# Side-chain preferences of a minibinder against EagT6

The target is the effector EagT6 from *Pseudomonas aeruginosa*.

Target sequence: MTLYRLHEADLEIPDAWQDQSINIFKLPASGPAREASFVISRDASQGDAPFADYVARQLENAEKQLPGFKLHKRWDINIHGHAAVLLDYQWQREGRDLMLRQVFIERRPAVLITTLTTTPADLPHHEPAWKQAMQTLVPRPTPS

Starting minibinder sequence: NKVKMSDADLGFLVVLLQLIRDTWDASRSDENMKFINALLTTAVNRFPIPESIIKYLELAKDENGNEYYKAKPEDMEKIFEEFVEFLKAFQ

Predicted structure:
């Protein structure tokens, strides 16, 4: 049994239950910027692979799946002792650029992933709230 | 007519597709296919997924009687190819 904490409640769940939660937030329009999304997801597919190989696979798959894919930025960072990688990349739909900022945070049993989706023009307007949220992100210790 | 999705909707769809791909690449277990089907069902219910993708999905019922969309493992490569085409879509 493991204590599971939601925003609204705590409960104990069997250790055999697999957590497949996705959290979705809308960032409200800010000045000229349109709404953006901030998604928290969990990816258990790393297995025994080194984190660098996991991240390389994410980039390879994004390039295969996203039309007009272009990597803008990759930063290897540390979040409270966890290896992490920030990726900024764009892709295109109907001739318009979309911007994704993903932070992959190595954690067992699943990589914790935050994804901001906006546009290159809107990013500066959403970035202060995004940065504050990310600065307060503290991964919980992995249960054994 | 052009199929319209907001930038926020497209962001969520991309996250769903990334999870589907990673789950598929990890293993073909029954557990992983159940998760893939849940993610596909979320996509179909939330976004205007075209018939070129839906034709690979079977409407099924789970053990509680809830409807979901089920992919055959042999169709997954084609489903990914059609999602790439959908992300390119101009109408």

All structures and binding outcomes described here are computed predictions, with no affinity measurements behind them.

## Around target Arg93, Asp43 and Ile24

The first variant mutates binder phenylalanine 90 to valine, in the C-terminal loop, where the ring rests against target Glu94. Predicted affinity is higher than for the starting design, and the variant becomes the baseline, the design on which further mutations are made and judged. Val90 forms a backbone hydrogen bond with target Arg93, and binder Met5 forms one with target Arg96. The smaller side chain may let the terminus settle closer to the target.

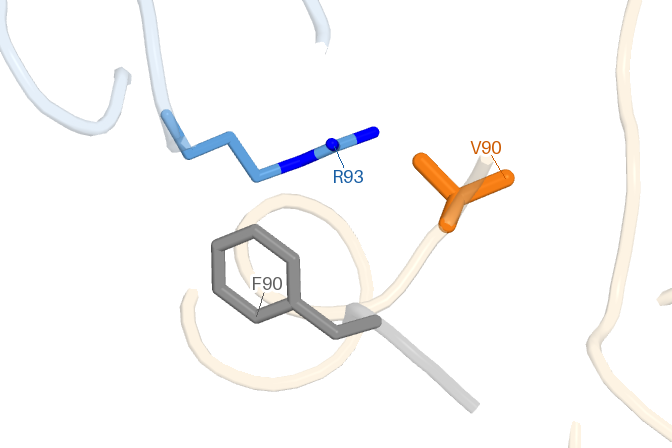
Phenylalanine 90 to valine beside target Arg93, with the old binder laid onto the new pose, the old side chain gray, the new one orange and the target residue blue. Throughout, dashed lines are the polar contacts of just the one model drawn; the discussion ignores those that don't recur across predictions.

In helix 1, binder aspartate 22 is mutated to arginine. The aspartate hydrogen-bonds to target Gln58 and lies against target Asp43, which is also negative. The result is a predicted gain, and Arg22 joins the baseline. It forms a salt bridge with Asp43 and lies along Gln58 while keeping the hydrogen bond. Turning charge repulsion into attraction is the likely cause.

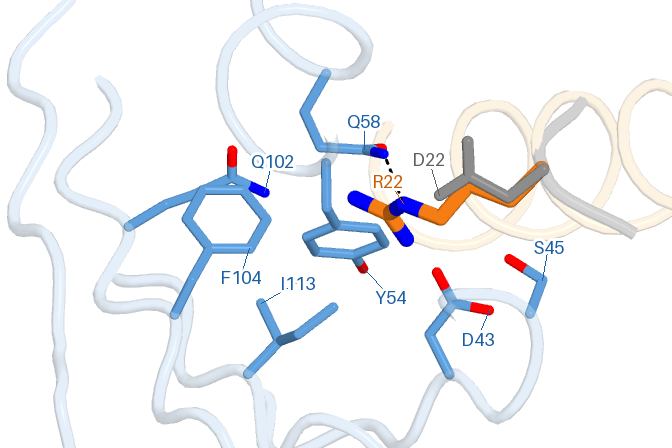
Aspartate 22 to arginine, with target residues including Asp43, Tyr54 and Gln58.

Binder phenylalanine 12 to methionine replaces a helix 1 ring that contacts target Ile24. Predicted affinity is slightly lower, so Phe12 stays. Methionine still reaches Ile24, but its flexible chain may cover this hydrophobic spot less firmly.

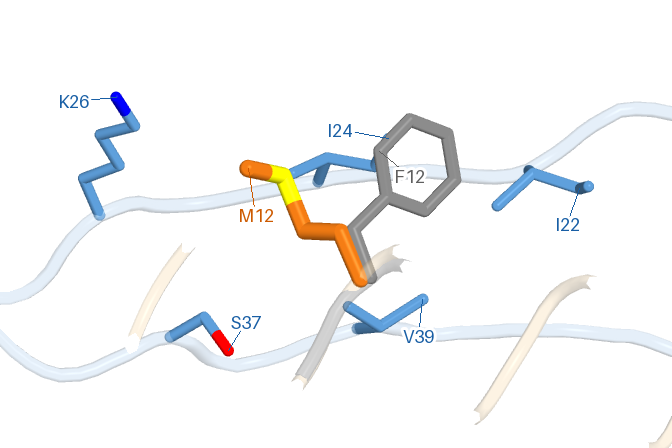
Phenylalanine 12 to methionine near target Ile22, Ile24 and Ser37.

Binder lysine 88 to histidine alters a helix 4 residue that leans on target Pro67 and shares a backbone-to-backbone hydrogen bond with target Glu94. The mutation is expected to hurt and is dropped. His88 keeps the proline contact but loses that bond, suggesting that the shorter, stiffer side chain shifts the end of the helix.

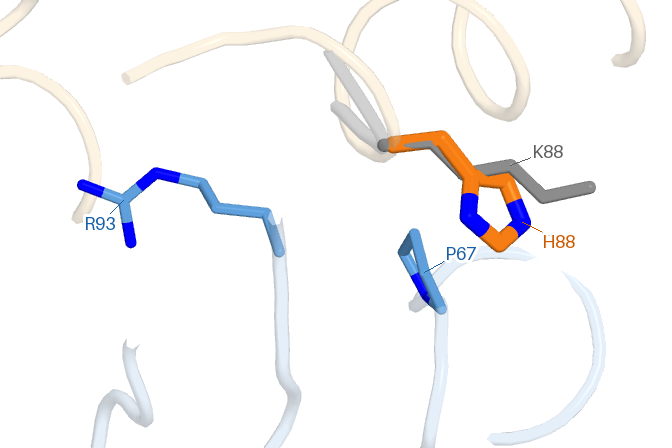
Lysine 88 to histidine beside target Pro67 and Arg93.

## The hydrophobic centre and the binder's N-terminus

The next variant combines binder valine 15 to histidine with valine 84 to glutamine. Val15, in helix 1, sits on the target's strand residues Val39 and Thr115, while Val84, in helix 4, meets target Gln65. The predicted loss is large, and both valines stay.

His15 still touches Val39 and hydrogen-bonds to target Ser41 and Thr115, and Gln84 adds a hydrogen bond to the backbone of target Lys64. Elsewhere, binder Ala8 and Leu17 lose backbone hydrogen bonds to the target. A larger, polar ring at position 15 plausibly unseats helix 1, although the two mutations are not separated here.

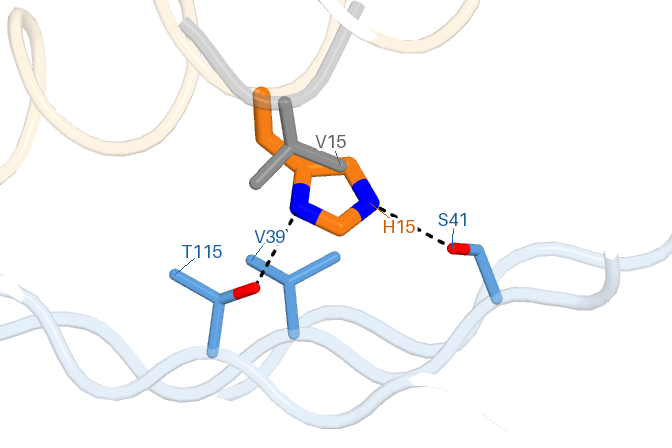
Valine 15 to histidine among target Val39, Ser41 and Thr115.

Binder aspartate 9 to leucine is paired with valine 15 to phenylalanine. Asp9 only grazes target Lys26, and Val15 lies against target Val39 and Thr115. Predicted affinity is far lower, and the baseline stands. The complex cannot be modelled with confidence, so no new contacts can be assigned. A second large predicted loss involving a ring at position 15 suggests limited room there, though removing the charge near Lys26 may contribute.

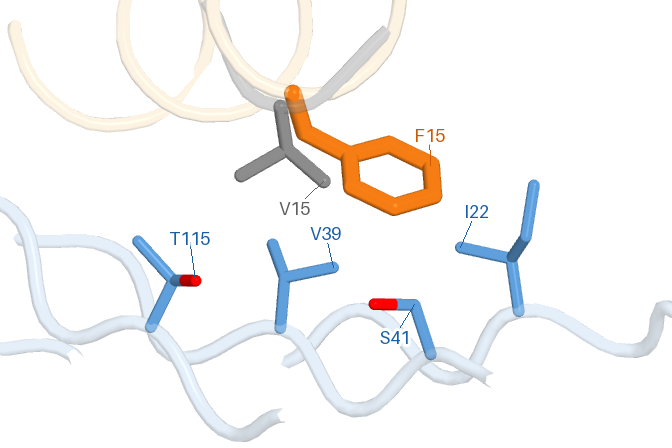
Valine 15 to phenylalanine, with target Ile22, Val39, Ser41 and Thr115.

In the binder's N-terminal loop, lysine 2 to histidine changes a residue in marginal contact with target Glu94. The mutation is predicted to be neutral and is not kept. His2 has no stable target partner, and the lysine probably contributes little.

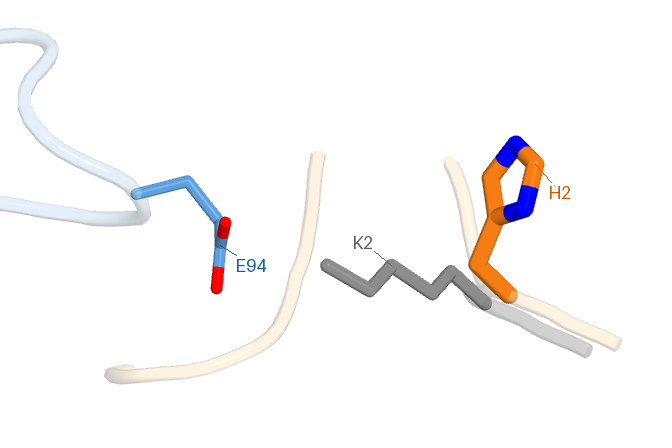
Lysine 2 to histidine near target Glu94.

Binder valine 14 to isoleucine and leucine 87 to phenylalanine enlarge residues that both contact target Trp91, with Val14 also meeting target Leu66 and Leu87 target Pro67. Together they are predicted to be deleterious, and neither is retained. Ile14 extends to target Leu100 and Phe87 to Leu66, but target Arg93 loses its salt bridge with binder Asp7 and its contact with binder Leu10. Extra bulk in an already filled patch may displace neighbouring interactions.

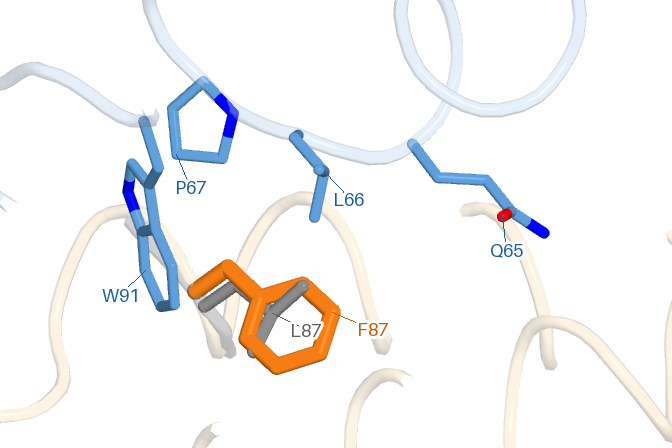
Leucine 87 to phenylalanine against target Leu66, Pro67 and Trp91.

## Around target Gln20, Gln65 and Glu94

Binder leucine 19 to lysine, in helix 1, comes with phenylalanine 35 to isoleucine, in helix 2. Leu19 brushes target Ile22 and Arg42, and Phe35 rests on target Gln20. The pair is expected to help, and both mutations enter the baseline.

Lys19 hydrogen-bonds to Gln20 and to the backbone of Arg42, while Ile35 preserves the contact with Gln20. A long side chain ending in a hydrogen-bond donor seems to suit these polar groups better than leucine, but the predicted gain cannot be assigned to either mutation alone.

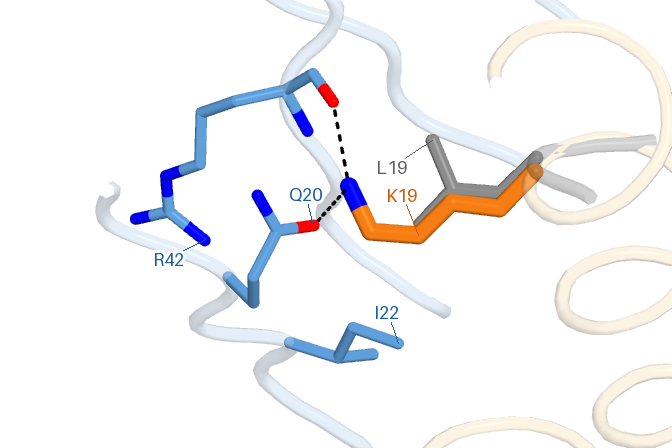
Leucine 19 to lysine beside target Gln20, Ile22 and Arg42.

Binder leucine 16 to phenylalanine is tested with valine 84 to lysine. Leu16 only just reaches target Ile22, and Val84 contacts target Gln65. Predicted affinity is essentially unchanged, and the baseline stays. Phe16 remains peripheral, whereas Lys84 stretches along target Lys64, Gln65 and Pro67 and hydrogen-bonds to the Lys64 backbone. These additions may be worth little, or may be offset by the loss of a salt bridge between binder Asp9 and target Lys26.

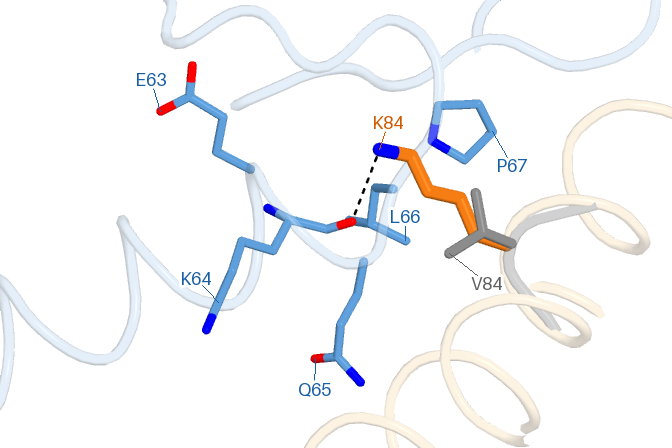
Valine 84 to lysine along target Lys64, Gln65 and Pro67.

Binder glutamate 31 to aspartate shortens a helix 2 side chain that lightly touches target Gln18. No predicted gain or loss follows, and Glu31 remains. Asp31 makes no persistent target contact, consistent with a position at the margin of the interface.

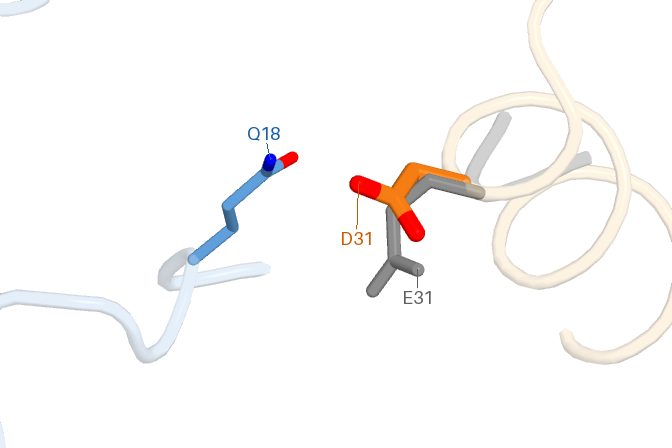
Glutamate 31 to aspartate near target Gln18.

At the end of helix 4, binder alanine 89 to threonine modifies a residue that skims target Glu94. The predicted effect is neutral, and the variant is set aside. Thr89 is similarly distant from Glu94, so its added hydroxyl and methyl groups apparently find little to engage.

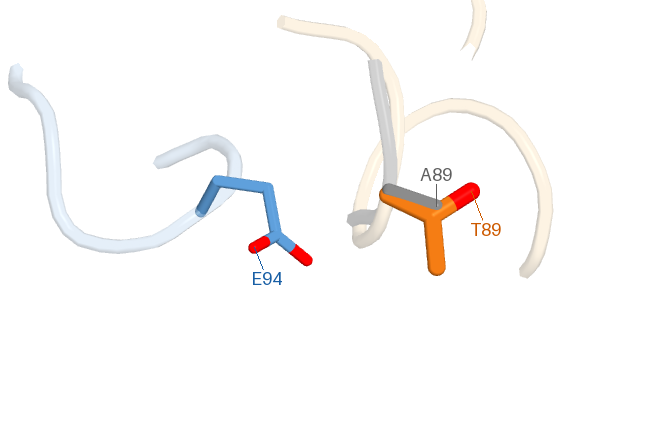
Alanine 89 to threonine near target Glu94.

## Along binder helix 1

Binder valine 14 to tyrosine is combined with arginine 22 to lysine. Val14 nestles against target Leu66 and Trp91, and Arg22 engages target Asp43 and Gln58. A large predicted loss results, leaving the baseline as it is.

Lys22 preserves the salt bridge and hydrogen bond, though it no longer lies along Gln58. Tyr14 reaches target Tyr89 and Leu100 and hydrogen-bonds to the former, but it leaves Trp91, and binder Asp7 and Leu10 again lose hold of target Arg93. The resemblance to the Ile14 variant points to crowding at position 14, although a cost from the lysine cannot be excluded.

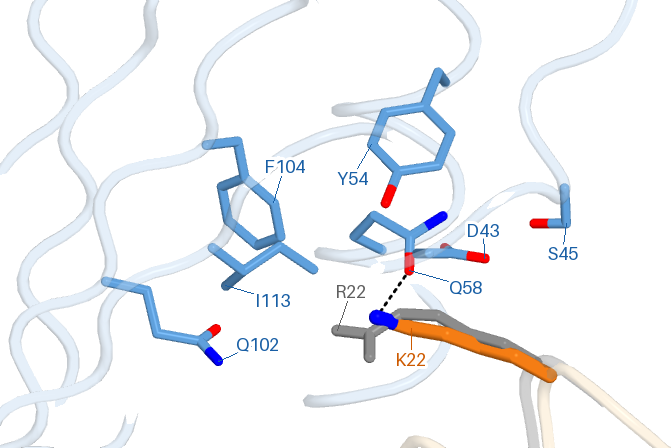
Arginine 22 to lysine, with target residues including Asp43, Tyr54 and Gln58.

Binder phenylalanine 12 to isoleucine is made together with alanine 89 to threonine. In this baseline Phe12 covers target Ile22 and Ile24, while Ala89 scarcely meets target Glu94. Predicted affinity is slightly higher, and both mutations are carried forward.

Ile12 contacts target Ile24 and Ser37, and Thr89 stays peripheral. Because the threonine alone is predicted to be neutral on the same baseline, the isoleucine is the likelier source. Its compact, branched shape may fit this strand surface better than a ring or a flexible methionine.

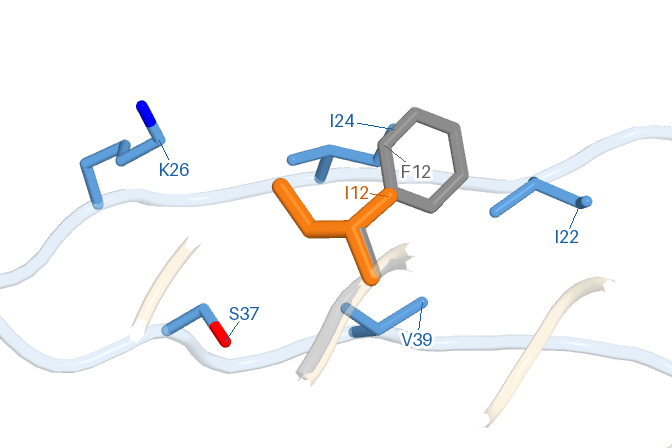
Phenylalanine 12 to isoleucine near target Ile22, Ile24 and Ser37.

Binder alanine 8 to tyrosine enlarges a residue that adjoins target Lys26, Glu35, Ala36 and Ser37, with a backbone hydrogen bond to the last. Predicted affinity holds level, and Ala8 stays. Tyr8 still meets Lys26, Glu35 and Ser37 but gives up Ala36 and the hydrogen bond. The ring seems to be accommodated, though the contacts do not explain why these losses carry no cost.

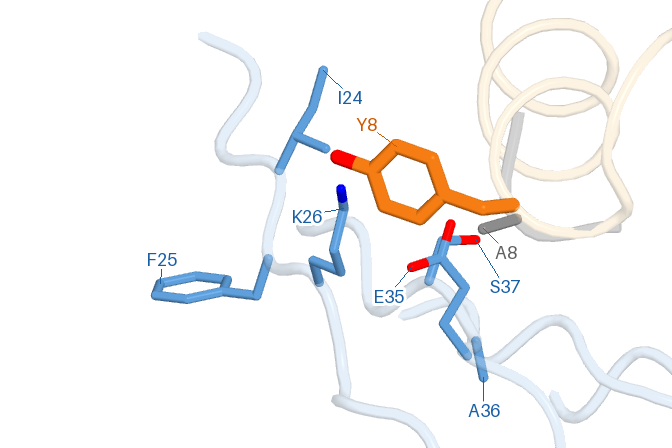
Alanine 8 to tyrosine beside target Lys26, Glu35, Ala36 and Ser37.

Binder aspartate 7 to isoleucine replaces a residue that forms salt bridges with target Arg34 and Arg93 and touches target Leu98. This mutation is predicted to be neutral and is not adopted. Ile7 lies against target Arg34, Leu98, Thr117, Thr118 and Thr119. Broader nonpolar contact probably compensates for the missing charge pairs.

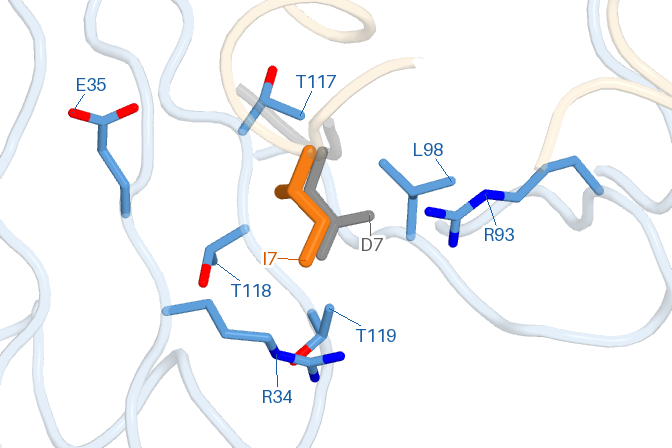
Aspartate 7 to isoleucine among target Arg34, Arg93, Leu98 and Thr117 to Thr119.

## Target Gln65 and its neighbours

Binder valine 84 to tyrosine places an aromatic ring where the valine meets target Gln65. Predicted affinity is about the same, so the valine is retained. Tyr84 spreads over target Gln65, Leu66 and Pro67, while binder Lys19 loses its hydrogen bond to target Gln20. The wider coverage appears to offer no net advantage.

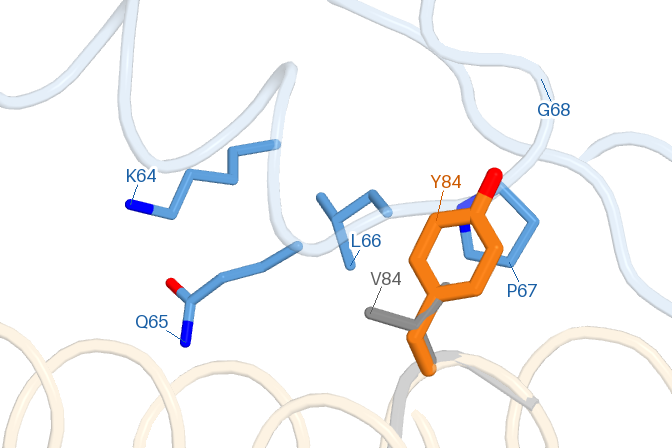
Valine 84 to tyrosine over target Gln65, Leu66 and Pro67.

Binder valine 84 to lysine, now on its own, alters the same contact with target Gln65. It is expected neither to help nor to hurt, and the baseline is unchanged. Lys84 again bonds to the backbone of target Lys64 and runs beside Gln65 and Pro67. Such a bond may merely replace one that water would otherwise supply.

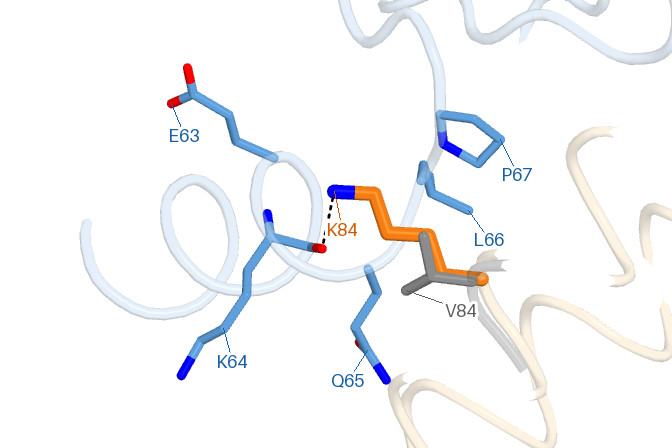
Valine 84 to lysine, with target residues Glu63 to Pro67.

Binder arginine 21 to threonine accompanies valine 84 to leucine. Arg21, in helix 1, lies along target Asn61 and Gln65, and Val84 also touches Gln65. The pair makes no appreciable difference to predicted affinity and is not kept. Thr21 retains the arginine's partners and adds a hydrogen bond to Gln65, while Leu84 extends to target Pro67. This surface seems to accept varied side chains without rewarding any of those tried.

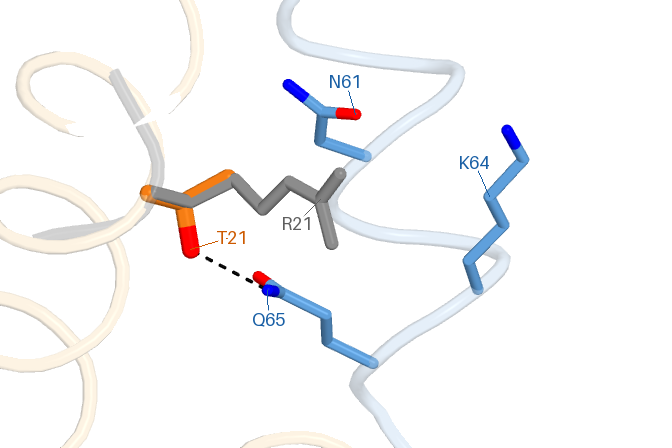
Arginine 21 to threonine beside target Asn61, Lys64 and Gln65.

## The interface as a whole

The best design overall carries phenylalanine 12 to isoleucine, leucine 19 to lysine, aspartate 22 to arginine, phenylalanine 35 to isoleucine, alanine 89 to threonine and phenylalanine 90 to valine. Its predicted affinity is far higher than that of the starting design, and its interface is modelled with confidence.

Final minibinder sequence: NKVKMSDADLGILVVLLQKIRRTWDASRSDENMKIINALLTTAVNRFPIPESIIKYLELAKDENGNEYYKAKPEDMEKIFEEFVEFLKTVQ

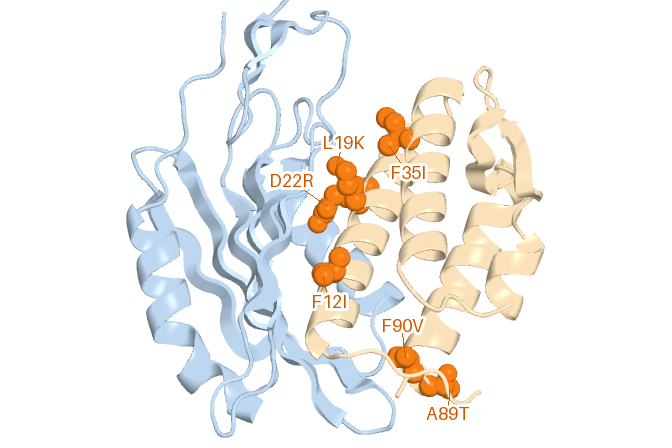
The whole final complex, with the target pale blue, the binder pale orange and the side chains that differ from the start shown as orange spheres.

The predictions favor a binder whose helix 1 carries most of the interface, supported by the end of helix 4. At the centre they favor modest aliphatic side chains: binder Val15 on target Val39 and Thr115, binder Ile12 on target Ile24, and binder Val14 and Leu87 around target Trp91. Binder Leu10 also meets Trp91, and binder Gln18 hydrogen-bonds to target Tyr89 and Gln102, although neither position is varied.

Around this centre, the predictions favor a positive charge facing target Asp43, supplied by binder Arg22. They also favor binder Lys19 and Ile35, as a pair, near target Gln20, along with lysine over histidine at binder position 88 and valine over phenylalanine at 90. Binder positions 2, 7, 8, 16, 21, 31 and 89 appear to tolerate the substitutions tried, and position 84 accepts lysine, tyrosine or leucine.

The predictions disfavor an acidic residue opposite target Asp43 and added bulk at binder positions 14, 15 and 87, although the evidence on bulk comes entirely from paired mutations. Every large predicted loss involves a ring at position 14 or 15, even where that ring makes new hydrogen bonds. On this target, a close fit at the centre is expected to matter more than additional contacts.